# Case study: a nanobody on the face of a putative phosphoglycerate mutase

## The target and its site

The target was a putative phosphoglycerate mutase from Micrococcales, possibly one domain of the full protein. Phosphoglycerate mutases are best known for moving a phosphate group between carbons of a glycolytic intermediate. The binder was a nanobody, a single antibody domain of 116 residues. Every structure and every verdict on binding below was computed; none was measured in a laboratory.

Target sequence: MSTGRRLVVLRHGETEFNAAGRWQGQFDAPLSERGHVQAAEAARMLASYSPKCVVASDLSRAADTGRAVAEAAGIPITYDARLREVNVGDWAGLTNAQIREQSGDLLERIDAGEDLRRGGTGETLDEVARRVHAAALEVAERMAPDTTTVIATHGVAGRALVAALTGIAQHTAWLGVGNLGNCHWAVVEDGSRGWRMTGWNLPV

Starting nanobody: QVQLQESGGGLVQAGGSLRLSCVASGRGYIMTNAVWFRQAPGKERKFVAAIDDSGTIYAESVKGRFTISRDNAKNTVHLQMNSLKPEDTAVYYCHSRDFTVVENYWGKGTQVTVSS

Here is the predicted structure of the unmutated complex.
Amino acid sequence: MSTGRRLVVLRHGETEFNAAGRWQGQFDAPLSERGHVQAAEAARMLASYSPKCVVASDLSRAADTGRAVAEAAGIPITYDARLREVNVGDWAGLTNAQIREQSGDLLERIDAGEDLRRGGTGETLDEVARRVHAAALEVAERMAPDTTTVIATHGVAGRALVAALTGIAQHTAWLGVGNLGNCHWAVVEDGSRGWRMTGWNLPV
Amino acid sequence: QVQLQESGGGLVQAGGSLRLSCVASGRGYIMTNAVWFRQAPGKERKFVAAIDDSGTIYAESVKGRFTISRDNAKNTVHLQMNSLKPEDTAVYYCHSRDFTVVENYWGKGTQVTVSS
């Protein structure tokens, strides 16, 4: 039996690290000036989904993006640390070139689908998927039928969440599903076949 | 309310050193993380250095010259700036993230001027 619940999975606005091509992980980089503009624009568009609440990662870039949505729609926001970005360990702050200099082919192996622990001490994609899936299920459990909740999160975390909810293997999603843009979103809906992705990487 | 206050700025000749401090006060807030930013006139605010429980991160332009550190007993974060260059001239801002109430705190900034 479908419930008509809809999750809108929103990636945070731009940070200076995004603009510079630097990995952030769980380093708390705030939104850039452009990131705040993006969040306000996304908030106006997402208000038309008539969401009932926002659940956001507690990292400032995602929390502030989610707060813009909550304010525009006049709805409550709550925070869940399980929605944080992948922990990238020692790679936080580095560019791809810098990671390649110090780590050899590890980045290429990850890109090819090998689920290596990021930055030595960080997370695997599997670990990210488990925690974001648990958070999403708890959100879904609280939702009334035919309602919408916005989840404000991050690039890797957001794709892993959507893949886990829809039954797409993490390896398959990593290789075949593109990145969410800053303040782009995905739509996942609970119908007769379970949770299905009905939109991916939707722009302002 | 929570306030962050920067100090230690001033005028210094190129090659010199300054030590900035950022002190947090109000509502019992303990500053476990901080980011220093800087903004030259007419330019965008730029990342300088960050510290949290996991470690420190530096912008490439300051790596090896600047050191961020934390004094938990004084609820203070420092930025030791060595080998200063004229391009380091800016207003330096301290930022901290309060994960308990999910708020951003910003200081008012302290001016650093490096003369040739």

Residues are numbered sequentially along each chain as shown, not by an antibody scheme.

The target site combined greasy and charged surface. Phe17, Phe27, Pro30, Leu59 and Ala92 offered nonpolar contacts, while Asp28, Asp58 and Asp64 made part of it acidic, with Arg67 nearby. In the starting model, the nanobody's CDR2 lay against target Phe27, and its CDR3 reached the acidic part. Framework residues helped: Phe37 packed against target Pro30, Phe47 against Phe17 and Phe27, and Glu60 hydrogen-bonded to Gln98.

Each mutant below carried one substitution on the running best, which was replaced only when a mutant scored above it.

## CDR3 at the acidic surface

The first mutant was R97E. Binder Arg97 packed against target Asp28 and Ser60, hydrogen-bonded through its side chain to the backbone of Asp58, and formed a salt bridge with Asp64, although target Arg67 placed a like charge close by. R97E was strongly disfavored by the calculation. No reliable placement emerged, so its new contacts are unknown. A likely reason is repulsion between the introduced negative charge and the target's aspartates.

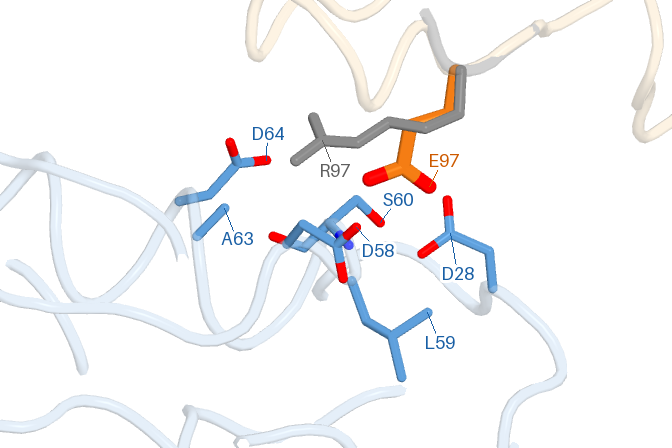
R97E laid onto the earlier design's pose, with the old side chain in gray, the new one in orange, and target residues including Asp28, Asp58 and Asp64 in blue. Only one of the repeated predictions is pictured each time, with dashes for its possible hydrogen bonds; a bond that most other predictions lack is treated as absent in the text.

The next substitution, F99R, was also in CDR3. Binder Phe99 packed against target Asp28, Asp58 and Leu59. By the model, the mutant was much less likely to bind, and its pose was too uncertain to interpret. Arginine could in principle attract the aspartates, so charge alone does not explain the result; the loss of a nonpolar aromatic ring may matter more.

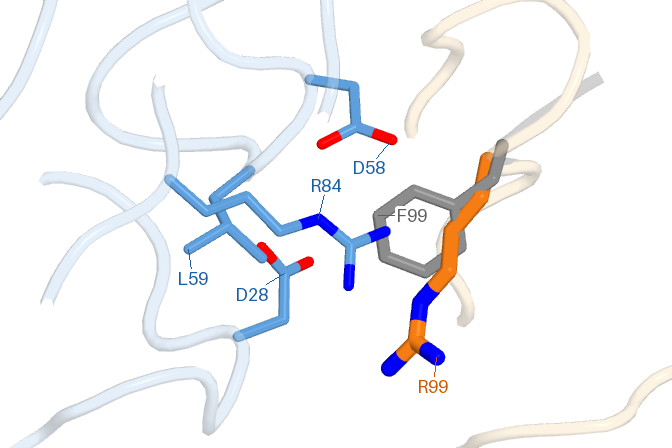
F99R laid onto the earlier design's pose, beside target Asp28, Asp58, Leu59 and Arg84.

F99W kept an aromatic side chain at the same position, facing the same three target residues, but made it larger. It scored far below the running best, again without a dependable pose. The extra bulk of tryptophan was probably hard to accommodate.

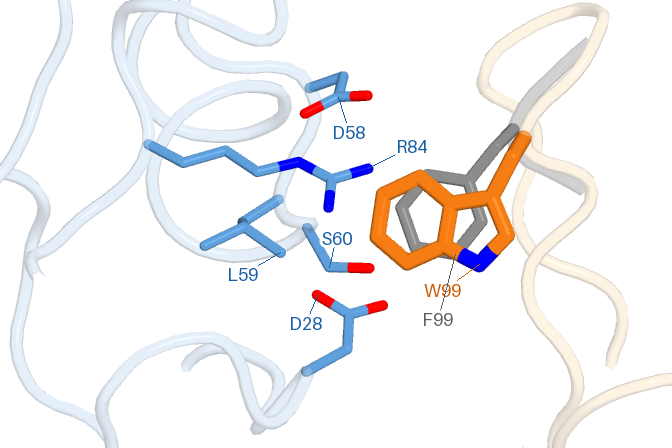
F99W near target Asp28, Asp58, Leu59, Ser60 and Arg84.

V102G removed a side chain further along the loop. Binder Val102 packed against target Tyr79, and its backbone hydrogen-bonded to Arg67. The mutant was inferior by the score, by a plain rather than a large margin, and its contacts could not be assigned with confidence. Glycine has no side chain with which to replace valine's nonpolar packing, which may account for the loss.

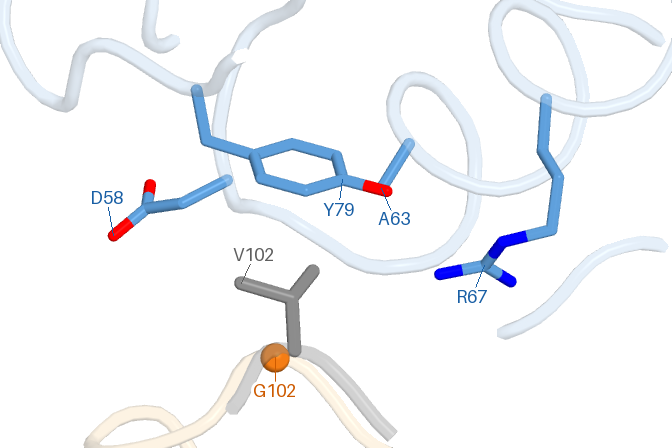
V102G near target Asp58, Ala63, Arg67 and Tyr79.

## Ile57 and Asn104

I57V, in CDR2, shortened a side chain that packed against target Phe27 and Ala92. The mutant was predicted to bind worse, and the model did not settle on a trustworthy arrangement. Valine is nonpolar too but smaller, so reduced packing is a reasonable inference.

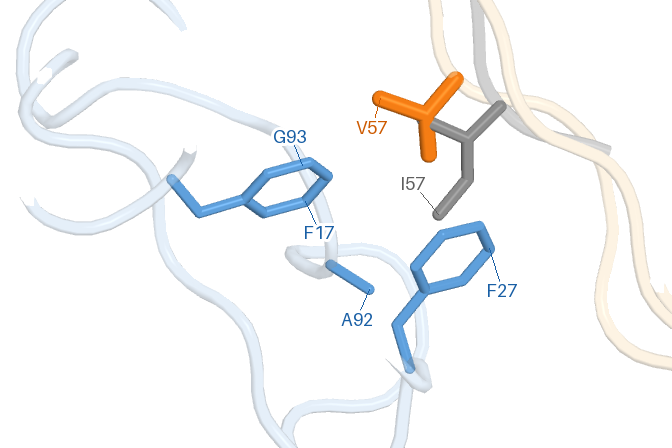
I57V near target Phe17, Phe27, Ala92 and Gly93.

N104D returned to CDR3, where binder Asn104 hydrogen-bonded to target Asp64. The substitution nearly preserved the side chain's size but gave it a negative charge. The calculation disfavored it, plainly though not drastically, and offered no secure view of the new contacts. Repulsion between two acids, one on each protein, is the likely cause.

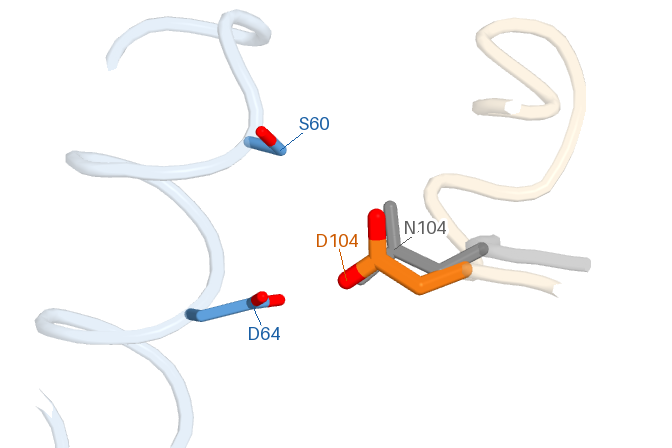
N104D near target Ser60 and Asp64.

N104Q kept the amide group that had faced target Asp64 but lengthened the side chain. This mutant scored far below the running best, and its interface could not be modelled with confidence. Because the chemistry was so similar, the added length is the more probable difficulty.

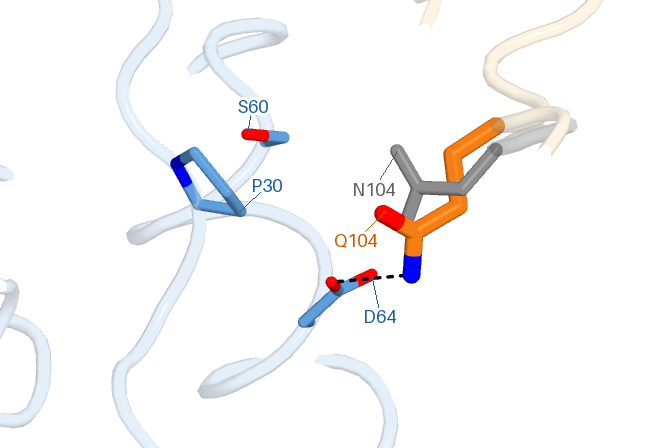
N104Q near target Pro30, Ser60 and Asp64.

## CDR2 against Phe27

A50F placed a large aromatic ring where binder Ala50 had packed against target Phe27. By the model, binding became much less likely, and no pose could be relied on. Although two aromatic rings can pack well together, phenylalanine was probably too large for this position.

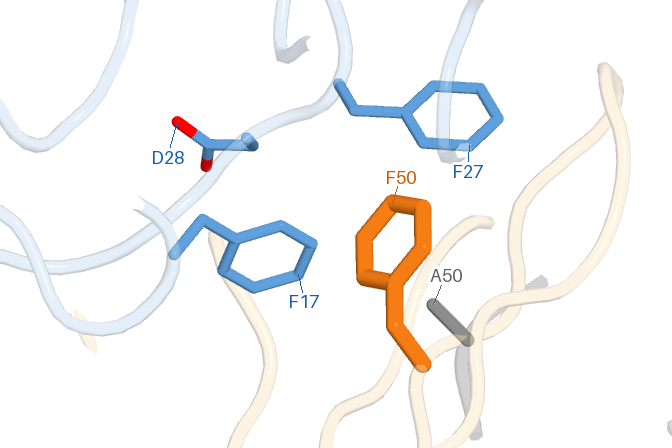
A50F near target Phe17, Phe27 and Asp28.

A50G went the other way, removing the small methyl group that touched target Phe27. The calculation strongly favored this mutant, which became the running best. Gly50 itself made only marginal contact with Phe27, while binder Ile57 now also packed against target Gly93. Relief of crowding may explain the gain, since the contact at position 50 had weakened rather than grown.

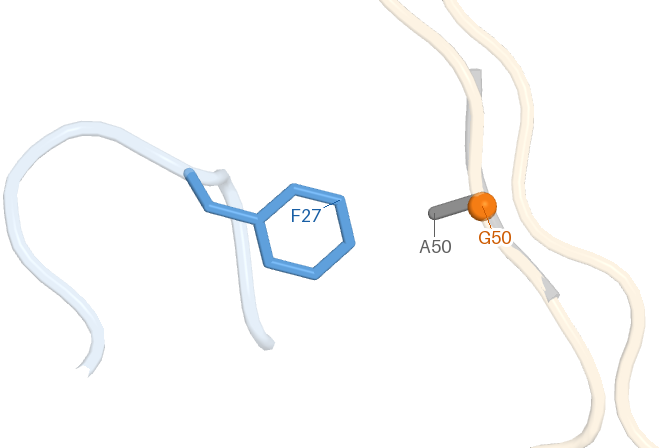
A50G beside target Phe27.

With Gly50 in place, I57F revisited the neighboring CDR2 contact. Binder Ile57 now packed against target Phe17, Phe27, Ala92 and Gly93. The mutant was far inferior by the score. Phe57 kept its packing on Phe27 and Ala92 but lost Phe17 and Gly93, which suggests that the larger, flat ring fitted this surface less well than isoleucine.

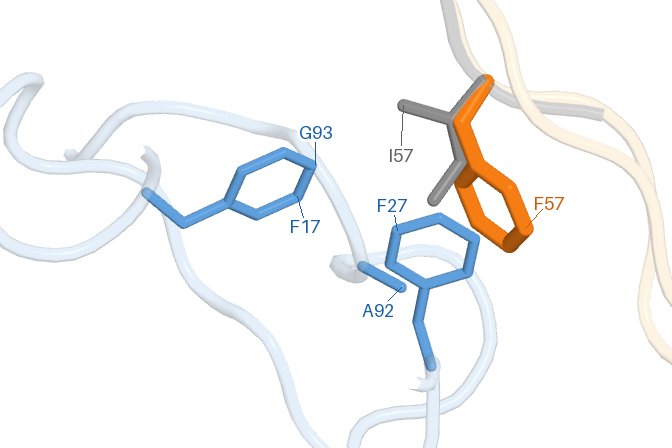
I57F near target Phe17, Phe27, Ala92 and Gly93.

D52Y changed a CDR2 residue that made only slight contact with target Phe27. It was predicted to bind much worse than the running best, even though Tyr52 packed against Phe27. The added contact therefore does not explain the outcome; the larger side chain may have carried a cost elsewhere.

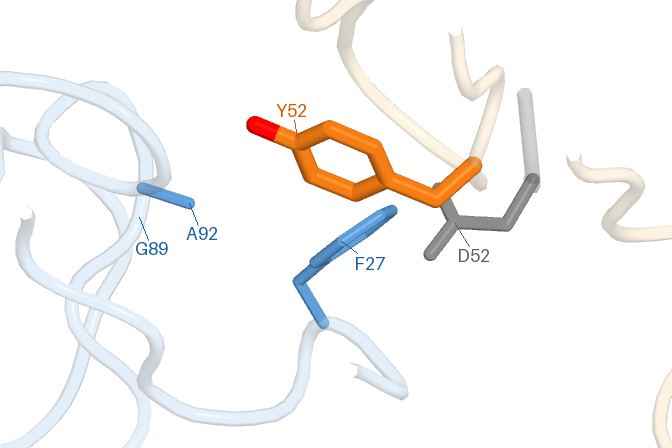
D52Y near target Phe27, Gly89 and Ala92.

## Between the two loops

F99Y added a single hydroxyl group to the ring that packed against target Asp28, Asp58 and Leu59. The calculation strongly disfavored it. Tyr99 kept all three packing contacts and gained a hydrogen bond to Asp28, so the contacts leave the drop unexplained. One possibility is that the polar hydroxyl was poorly placed in largely nonpolar packing.

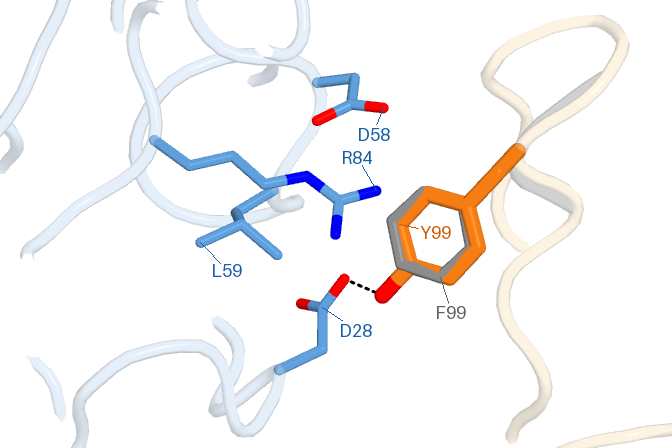
F99Y near target Asp28, Asp58, Leu59 and Arg84.

N104K set a positive charge opposite target Asp64, the hydrogen-bonding partner of binder Asn104. Despite that apparent match, the mutant scored far below the running best, and its contacts could not be determined. Lysine is much longer than asparagine, and its size may have outweighed any attraction between the charges.

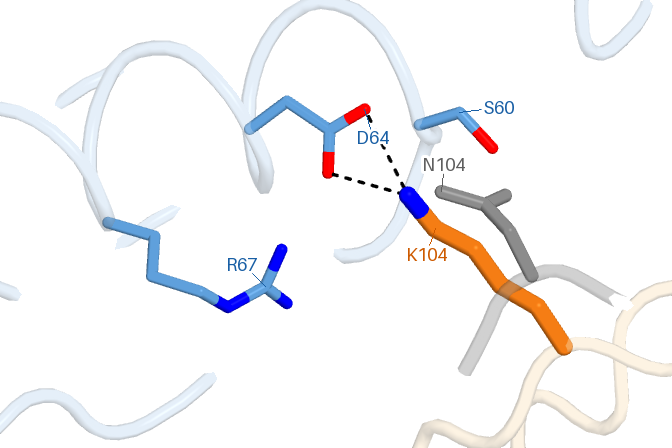
N104K near target Ser60, Asp64 and Arg67.

D52I tested a nonpolar, non-aromatic side chain where binder Asp52 only grazed target Phe27. By the model, this mutant was much less likely to bind. Ile52 did pack against Phe27, so here too an extra contact accompanied a poorer score. The contacts do not say why, though both replacements at this position were bulkier and lacked aspartate's charge.

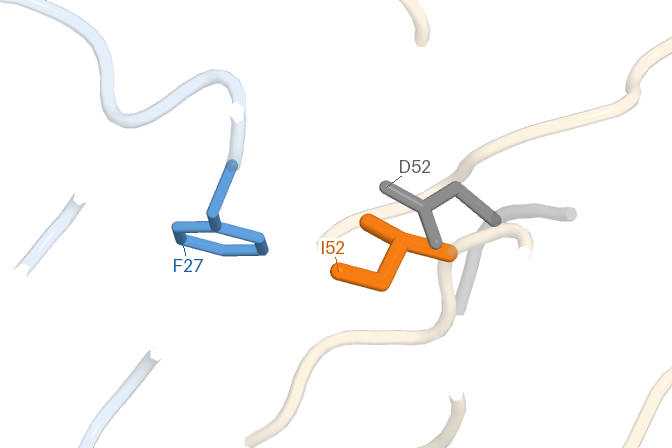
D52I beside target Phe27.

R97D put a shorter acid at position 97. In the running best, binder Arg97 still packed against target Asp28 and Ser60 and hydrogen-bonded to the backbone of Asp58, but the salt bridge to Asp64 was no longer listed. The substitution was heavily disfavored, and the resulting pose was unreliable. As with glutamate, a negative charge among the target's aspartates is the probable problem.

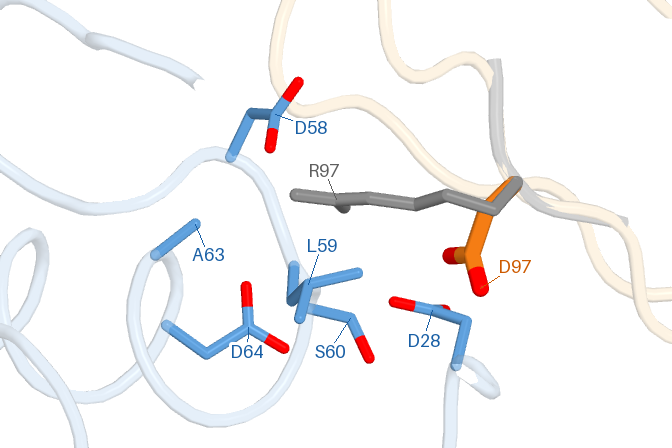
R97D laid onto the earlier design's pose, near target Asp28, Asp58 and Asp64.

G50Y put a large aromatic side chain where binder Gly50 made only marginal contact with target Phe27. The mutant was far inferior by the score and yielded no interpretable interface. Bulk is again the simplest explanation.

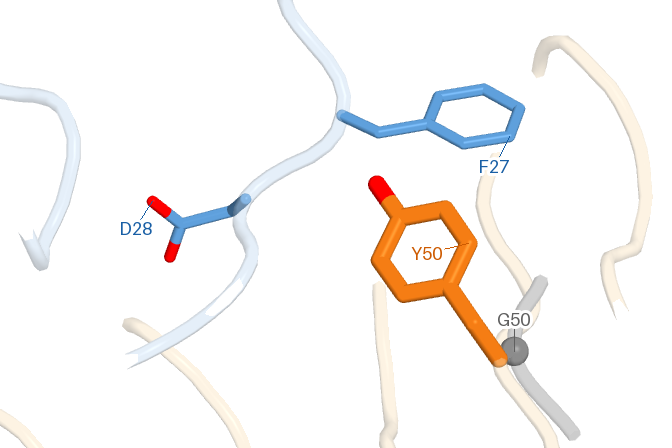
G50Y near target Phe27 and Asp28.

F99V replaced the aromatic ring, still packed against target Asp28, Asp58 and Leu59, with a small nonpolar group. Predicted binding was much worse, and the pose was not dependable. Valine is nonpolar but can fill less space than phenylalanine, so lost packing is a fair inference.

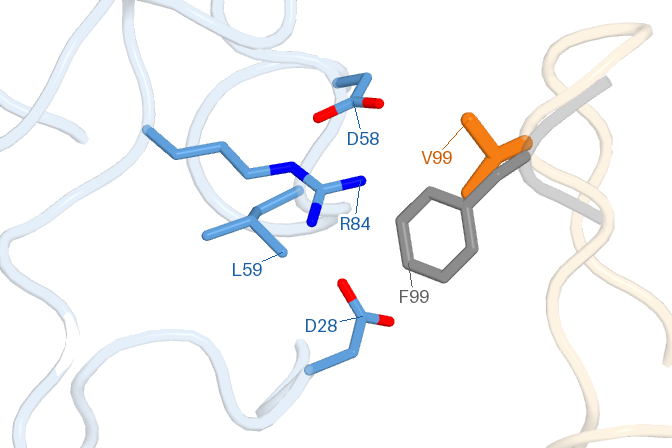
F99V laid onto the earlier design's pose, near target Asp28, Asp58, Leu59 and Arg84.

R97H exchanged arginine for a smaller, aromatic side chain that is usually less charged. Arg97 had packed against target Asp28 and Ser60 and hydrogen-bonded to the backbone of Asp58. The mutant scored above the running best by a plain margin and replaced it. His97 kept all of those contacts, and binder His95 now packed against target Pro30. That added contact may have contributed, but the unchanged contacts at position 97 do not themselves explain the gain.

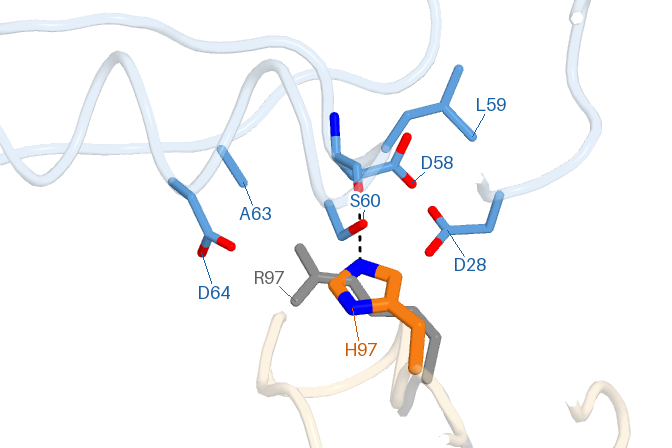
R97H near target Asp28, Asp58, Leu59, Ser60, Ala63 and Asp64.

## The final complex

The overall best design carried A50G and R97H, and the calculation strongly favored it over the starting nanobody. Its modelled interface was confident. Beyond the CDR contacts already described, the binder's Arg45 side chain hydrogen-bonded to the backbone of target Leu31, and Glu60 formed a salt bridge with target Arg22.

Final nanobody: QVQLQESGGGLVQAGGSLRLSCVASGRGYIMTNAVWFRQAPGKERKFVAGIDDSGTIYAESVKGRFTISRDNAKNTVHLQMNSLKPEDTAVYYCHSHDFTVVENYWGKGTQVTVSS

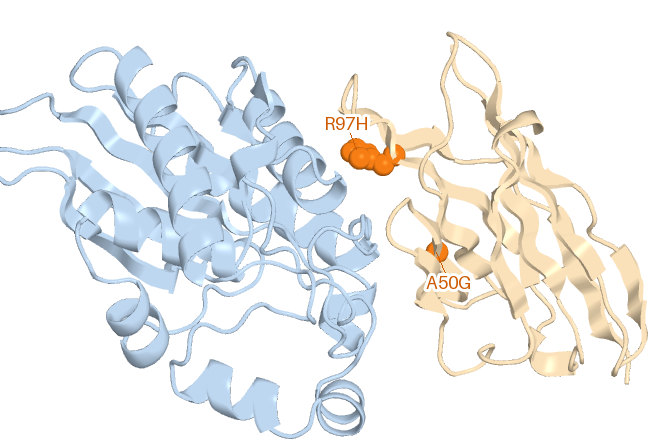
The whole final complex, with the target in pale blue, the binder in pale orange, and the side chains that differ from the start as orange spheres.

## What this target wants from a binder

The predictions favor a binder that sets a compact CDR2 against target Phe27 and a well-fitted CDR3 against the acidic surface. At position 50, glycine was preferred to alanine, and large aromatic side chains were to be avoided. Position 57 called for isoleucine: valine and phenylalanine both scored lower. Aspartate was best kept at position 52, because tyrosine and isoleucine scored worse despite touching Phe27, for reasons that remain open.

In CDR3, position 97 favored histidine over arginine, while both acids fared badly near the target's aspartates. Position 99 called for phenylalanine specifically; a charged, larger, hydroxylated or smaller replacement was disfavored. Valine served better than glycine at position 102. Position 104 favored asparagine, whose size and neutral polarity suited target Asp64 better than an acid or a longer side chain.

Framework residues Phe37, Arg45, Phe47 and Glu60 also contributed modelled contacts, but no substitution tested their importance. The broader lesson is that additional contacts did not guarantee a better score: fit and compatible charge appeared to matter as well.